Substitutions in a minibinder against Geotalea LptE

The target is the putative lipopolysaccharide biogenesis outer membrane chaperone lipoprotein LptE from Geotalea.

Target sequence: MRKLIFFILLYVTGILSGCGYHHLGGIGSSNDGLDGVHIRIFANKSYRAGLETVATQSIIDEFARHSGGNSVNETTARLVLSGAVLSYAVAPVSYTAADRIAGYRSTVKLAASLVERQTGKIVWRGEVAESQDYPAQVDISLQQNSETAAIAEICIRLAEQLHEKMQEDF

Starting binder: QSIEEQLALFEANMQEMMQEWRRAKAGGAHGDPNDPEDERDYQFLLSMSEKQMREFFRNQRELHLRELQRRLQ

Predicted starting complex, target first:
Amino acid sequence: MRKLIFFILLYVTGILSGCGYHHLGGIGSSNDGLDGVHIRIFANKSYRAGLETVATQSIIDEFARHSGGNSVNETTARLVLSGAVLSYAVAPVSYTAADRIAGYRSTVKLAASLVERQTGKIVWRGEVAESQDYPAQVDISLQQNSETAAIAEICIRLAEQLHEKMQEDF
Amino acid sequence: QSIEEQLALFEANMQEMMQEWRRAKAGGAHGDPNDPEDERDYQFLLSMSEKQMREFFRNQRELHLRELQRRLQ
Repeated sequence: MRKLIFFILLYVTGILSGCGYHHLGGIGSSNDGLDGVHIRIFANKSYRAGLETVATQSIIDEFARHSGGNSVNETTARLVLSGAVLSYAVAPVSYTAADRIAGYRSTVKLAASLVERQTGKIVWRGEVAESQDYPAQVDISLQQNSETAAIAEICIRLAEQLHEKMQEDF
Repeated sequence: QSIEEQLALFEANMQEMMQEWRRAKAGGAHGDPNDPEDERDYQFLLSMSEKQMREFFRNQRELHLRELQRRLQ
């Protein structure tokens, strides 16, 4: 309900200036407070190599979905989003009948800040965390694939949560 | 960013987790009693033997090394 109300209000206010872009294939649903955001690659403070790349790409994709697929260069952006992968953790969560680990949980935590480019003023700051359970695999290569897939799902949900939190504070 | 930093971070995290697990087993710690899912997960970790926990960390180390090797390509 709260998301629907926000989208309706933003759509009405966006029509006054944004109507021209829909004929170029752009979708008219935009968050005016989050237009013109450049997303910088996140730092990685965790032991999971490449996690910053997956997280950053998921965030780029999520923000593009809400801005009609548009991206902006850092040099022309009004806002710059930056942050870090703060932590990555794996825990066992279940056994098989044969007393082997049957399931794992991966957890990712991000910190992010939104900065006005010209002034350097932090206009938003926060943290998001998400988890995903996945089955254990006997084959180590299949286990690696399952963990990679779980990380991808986590990063999609982190991006959604981050965008939602930033939109609520605008 | 460097391979050496990634290996050091991994070892530090695993050693900290092992130490916390051993302290929890010795002290009879609990999860959040107001969160049944957290308490269940915590009780599962406490149910693990030393051998099972070492096997878990050995497996995680191998996964970590395979991921680092993949990224060197």

All structures and binding effects described here come from computational prediction, not from experiment.

1. Q: In the starting binder, our first reference, D41 forms a salt bridge with target R105, N59 grazes target Y104 and I140, and H64 rests on target Y47. Does D41V/N59Y/H64N affect binding? A: It seems to: predicted binding improves, and this mutant becomes the reference. Y59 packs against target Y104, I140 and Q143, while V41 and N64 make only faint contact and binder E37 takes over the salt bridge. The larger ring plausibly fills unused space, though three simultaneous changes leave the credit uncertain.

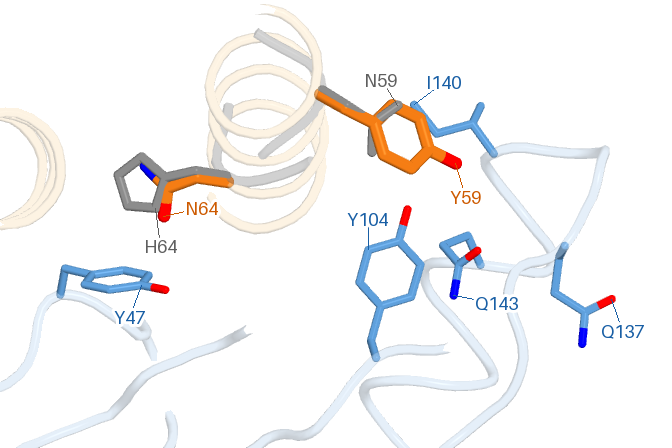
N59Y and H64N near target Y47, Y104, I140 and Q143, with the old binder overlaid on the new pose; old side chains are gray, new ones orange and target residues blue. Only one of the repeated predictions is pictured each time, with dashes for its possible hydrogen bonds; the discussion ignores those that don't recur across predictions.

2. Q: Binder N13 touches target Y47, E20 touches target L4, and F56 covers target V90, A91, P92, I101 and Y104. Does N13H/E20W/F56H weaken or strengthen binding? A: It strengthens predicted binding, so all three substitutions carry forward. The pose shifts: H13 spans target Y47 and A89, H56 keeps only P92 and Y104, and W20 finds no lasting partner. Binder D38 replaces E37 opposite target R105. The contacts alone do not explain the gain.

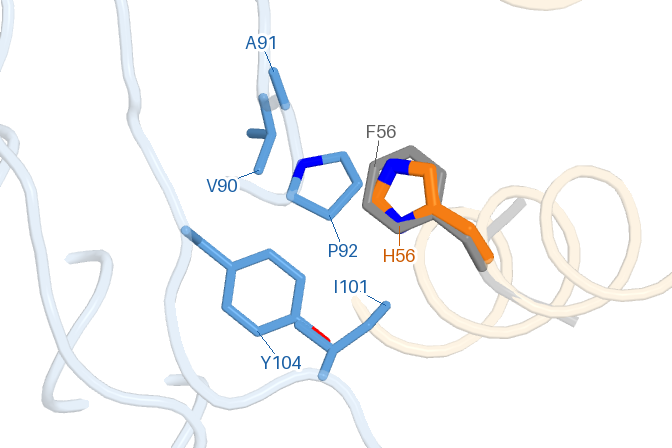
F56H beside target V90, A91, P92, I101 and Y104.

3. Q: Binder V41 now lies against target V93 and R105, F44 along target P92 through Y95, and N64 on target Y47. Does V41E/F44S/N64V improve binding? A: No, predicted binding is far worse, and the reference stays. No reliable complex emerges, so new contacts are unknown. One suspect is serine, too small and polar to replace a phenyl ring.

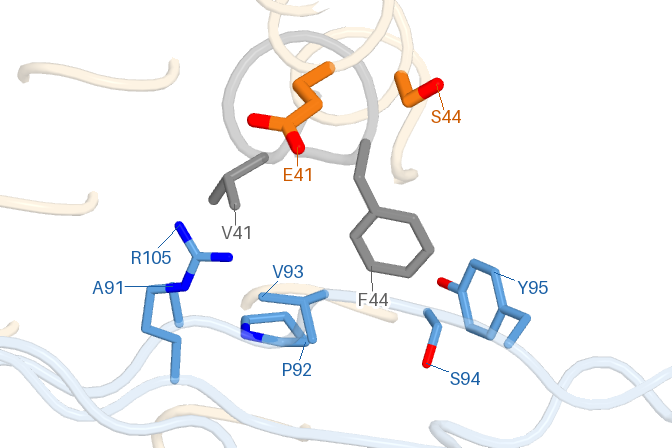
F44S and V41E near target P92 through Y95 and R105, with the mutant overlaid on the reference pose.

4. Q: Binder Q1 hydrogen-bonds to the backbone of target N44, Q6 touches target A49, and L63 packs against target I140 and Q143. Does Q1R/Q6A/L63R affect binding? A: It seems to: modelled binding weakens sharply. R1 adds a backbone hydrogen bond to target S46 and R63 a salt bridge to target E147, but A6 loses its hold. The new polar contacts may not repay the cost of placing a charge against nonpolar I140.

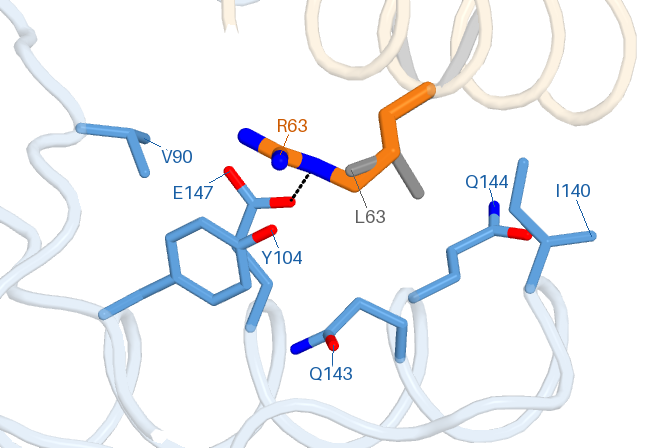
L63R among target I140, Q143, Q144 and E147.

5. Q: Binder L9 sits on target Y47, F44 covers target P92 through Y95, and L68 brushes target A49. Does L9F/F44Y/L68V weaken or strengthen binding? A: It is predicted to weaken it greatly. In a shifted pose, F9 reaches target K45 through Y47, Y44 loses target P92, and V68 makes no consistent contact. Extra bulk at 9 or the hydroxyl at 44 may unseat the binder.

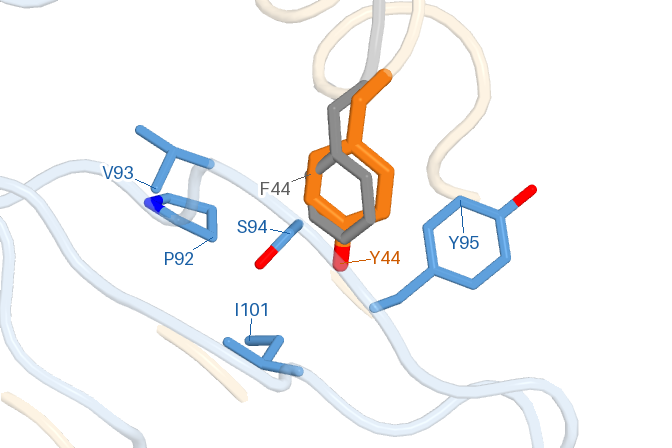
F44Y beside target P92 through Y95, with the old binder overlaid on the new pose.

6. Q: Binder L9 contacts target Y47, L45 contacts target P92, and Y59 spans target Y104, I140 and Q143. Does L9F/L45M/Y59F improve binding? A: No, the prediction is much worse. F9 adds target K45, M45 only skims target A91 and P92, and F59 loses target Y104. The binder D38 salt bridge also breaks. Both L9F mutants shift the pose, hinting that phenylalanine crowds this position.

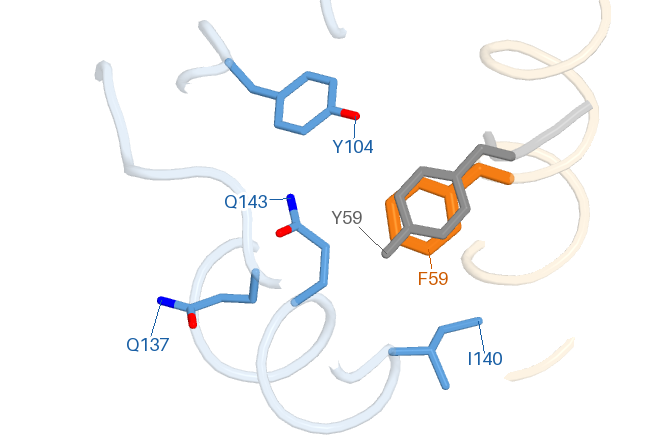
Y59F near target Y104, I140 and Q143.

7. Q: Binder F44 lies along target P92 through Y95. E62 and R66 both touch target I140, and R66 also contacts target Q144 and hydrogen-bonds to S141. Does F44I/E62D/R66Q affect binding? A: It seems to: computed binding weakens. I44 keeps only target V93 and Y95, and the shorter D62 hardly reaches target I140. Q66 hydrogen-bonds to target Q144 and the I140 backbone, apparently without making up for the lost packing.

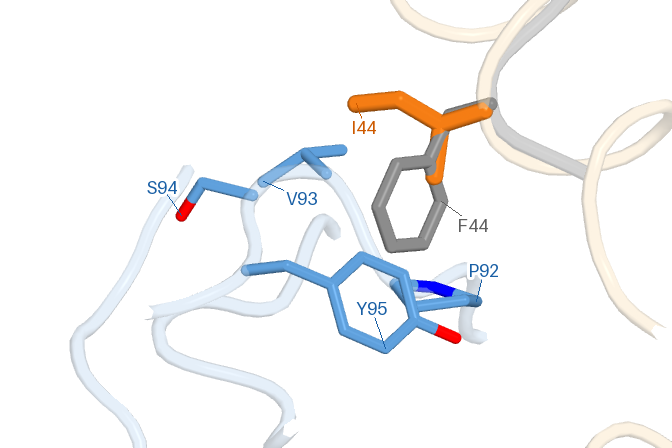
F44I against target P92, V93, S94 and Y95.

8. Q: Binder Y59 touches target Y104, I140 and Q143, Q60 touches target V90, and R66 meets target I140, S141 and Q144. Does Y59F/Q60H/R66Y weaken or strengthen binding? A: It weakens predicted binding substantially. H60 gains a hydrogen bond to target Y47, but Y66 loses the one to target S141, and F59 retains only target Q143. Both Y59F mutants lose target Y104, so the hydroxyl may help seat the ring.

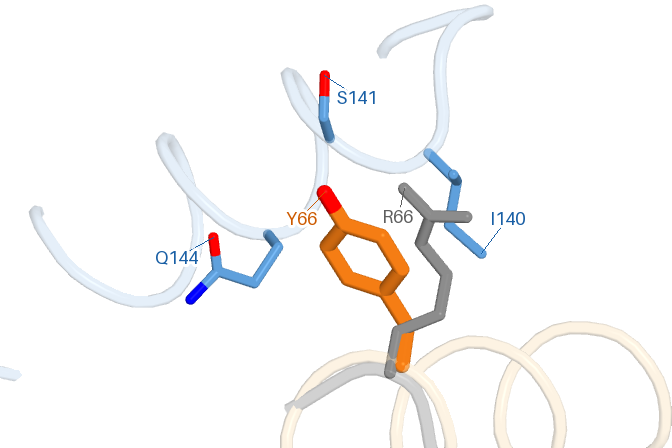
R66Y beside target I140, S141 and Q144.

9. Q: Binder Q6 rests on target A49, Y59 on target Y104, I140 and Q143, and R66 on target I140, S141 and Q144. Does Q6F/Y59Q/R66Q improve binding? A: No, predicted binding is worse. The pose moves and F6 meets target Y47, while Q59 and Q66 scarcely reach the target. Binder E62 also leaves target I140, so uncovering that hydrophobic residue is a likely cost.

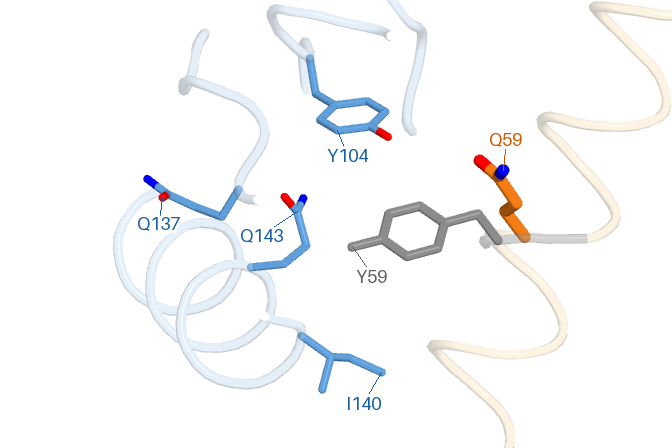
Y59Q near target Y104, I140 and Q143.

10. Q: Binder F10 packs against target Y47, F44 against target P92 through Y95, and L63 against target I140 and Q143. Does F10L/F44K/L63R affect binding? A: It seems to: predicted binding falls steeply, and no trustworthy pose remains. Putting charges at two nonpolar packing positions is a plausible cause, although losing the ring at 10 may contribute.

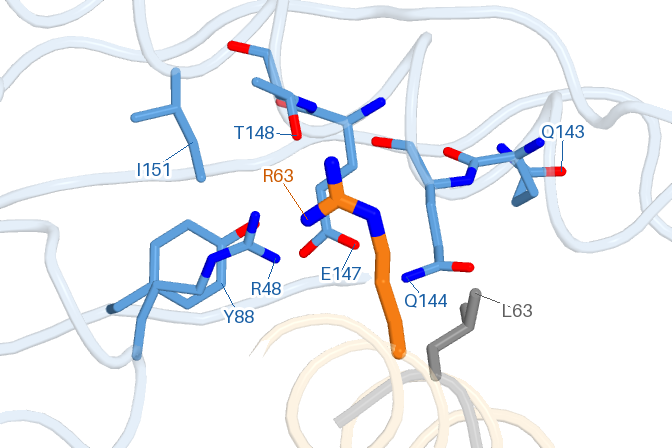
L63R near target Q143, Q144, E147 and T148, with the mutant overlaid on the reference pose.

11. Q: Binder Q6 touches target A49, L45 touches target P92, and E67 forms a salt bridge with target R48. Does Q6F/L45Y/E67N weaken or strengthen binding? A: It strengthens modelled binding, making this the reference. F6 covers target Y47, R48 and A49, and Y45 covers target A91 and P92. N67 still leans on target R48 but trades the salt bridge for a hydrogen bond to the A49 backbone. Broader aromatic packing probably helps, yet Q6F also appears in the weaker mutant 9, so context matters.

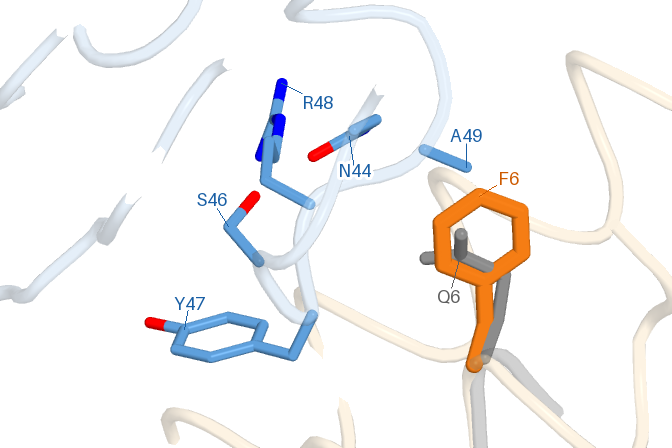
Q6F beside target Y47, R48 and A49.

12. Q: Binder F6 covers target Y47 through A49, R40 hydrogen-bonds to the target V93 backbone near the like-charged R105, and R66 packs against target I140 and Q144. Does F6H/R40Q/R66W improve binding? A: No, it worsens predicted binding. Q40 removes the repulsion and hydrogen-bonds to target R105. H6 hydrogen-bonds to the target Y47 backbone but packs only on A49, and W66 swaps target Q144 for S141. Lost packing may outweigh the added hydrogen bonds.

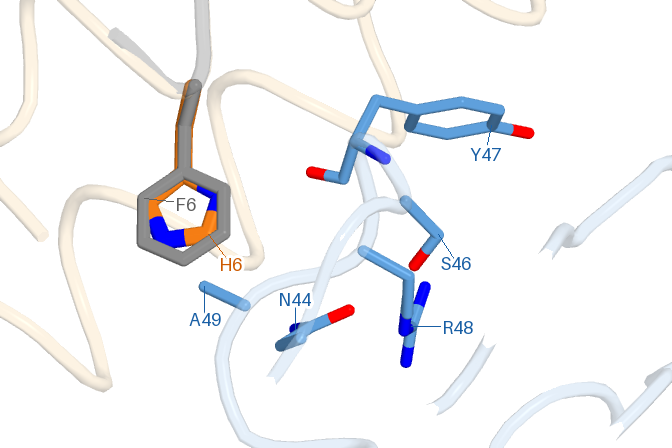
F6H beside target Y47, R48 and A49.

13. Q: Binder Q1 hydrogen-bonds to the target N44 backbone, binder S47 grazes target Y95, and L63 contacts target I140, Q143 and Q144. Does Q1E/S47D/L63R affect binding? A: It seems to: computed binding weakens drastically, with no dependable pose. All three L63R mutants fare badly with different companions, suggesting that this site disfavors arginine.

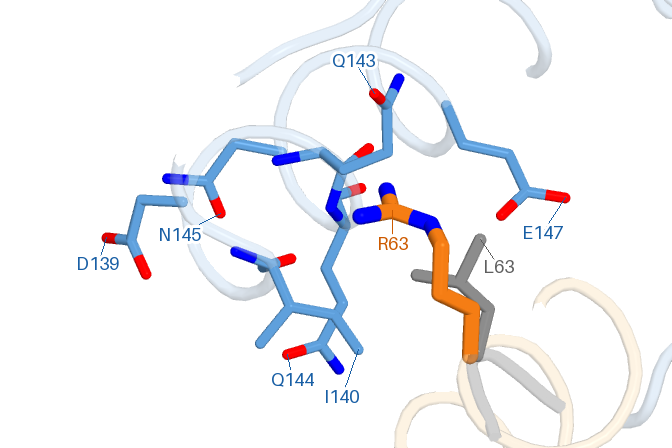
L63R near target I140, Q143, Q144 and E147, with the mutant overlaid on the reference pose.

14. Q: Binder F10 rests on target Y47, Y45 on target A91 and P92, and L63 on target I140, Q143 and Q144. Does F10I/Y45V/L63M weaken or strengthen binding? A: It weakens predicted binding considerably. I10 and M63 keep the same partners, while V45 loses target A91, and binder F6, L9 and H13 each shed a contact. Removing two rings may loosen the fit, though the contacts only partly explain so large a drop.

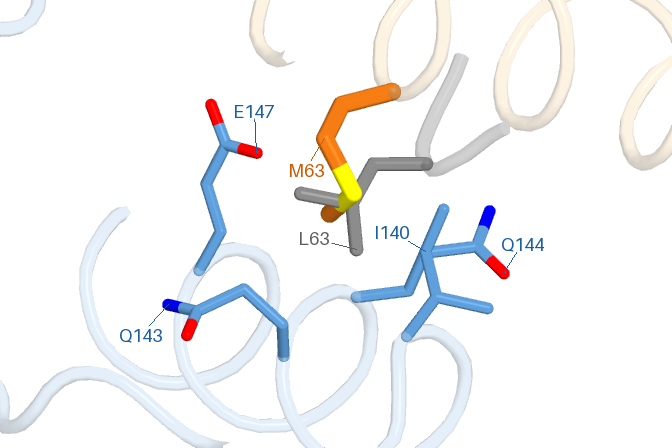
L63M among target I140, Q143, Q144 and E147.

15. Q: Binder Q1 hydrogen-bonds to the target N44 backbone, H13 touches target Y47 and A89, and V41 touches target A91 and R105. Does Q1L/H13W/V41Q improve binding? A: No, predicted binding is far worse. W13 keeps its partners, Q41 hydrogen-bonds to the target P92 backbone, and L1 moves onto target Y47 and A49. Binder F6 loses target R48 and A49, perhaps displaced by that leucine.

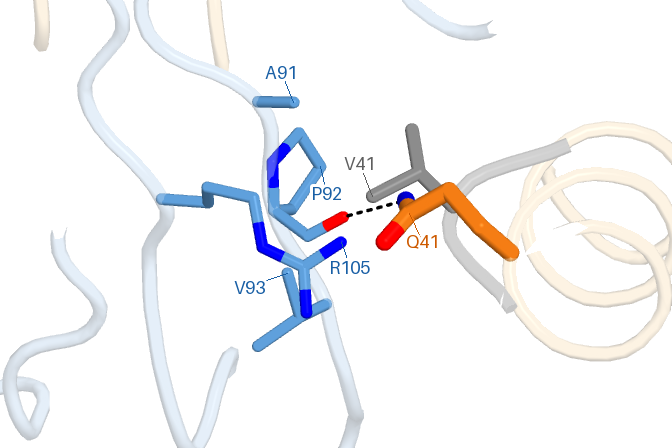
V41Q near target A91, P92, V93 and R105, with the old binder overlaid on the new pose.

The best design is mutant 11, carrying Q6F/N13H/E20W/D41V/L45Y/F56H/N59Y/H64N/E67N. Its modelled interface is confident, and its predicted binding is far better than the starting binder's.

Final binder: QSIEEFLALFEAHMQEMMQWWRRAKAGGAHGDPNDPEDERVYQFYLSMSEKQMREHFRYQRELNLRNLQRRLQ

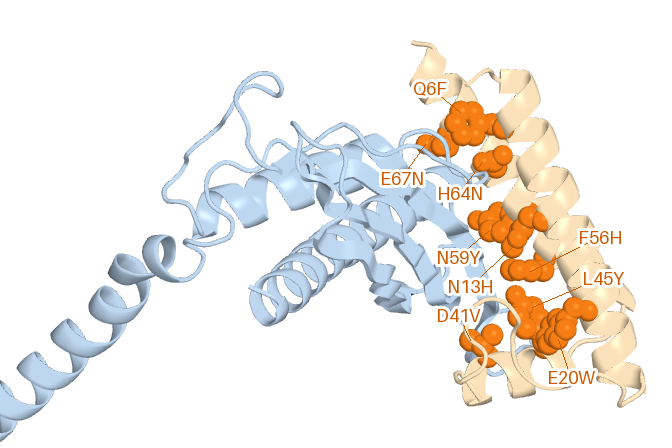
The final complex, with the target pale blue, the binder pale orange and side chains that differ from the start as orange spheres.

What does this target want? The predictions favor close packing on three patches, though no substitution is tested alone. Around target Y47 through A49, they favor binder rings at 6, 10 and 13, leucine at 9, and asparagine at 67 to meet the backbone. Along target V90 through Y95, they favor phenylalanine at binder position 44, tyrosine at 45, histidine at 56 and a compact valine at 41, with D38 pairing with target R105. Around target I140, Q143 and Q144, they favor binder Y59 and L63, flanked by the long side chains of E62 and R66.

They argue against replacing binder F44, Y59 or R66 with the alternatives tried, enlarging L9 to phenylalanine, putting arginine at 63, or giving up broad packing just to gain a hydrogen bond.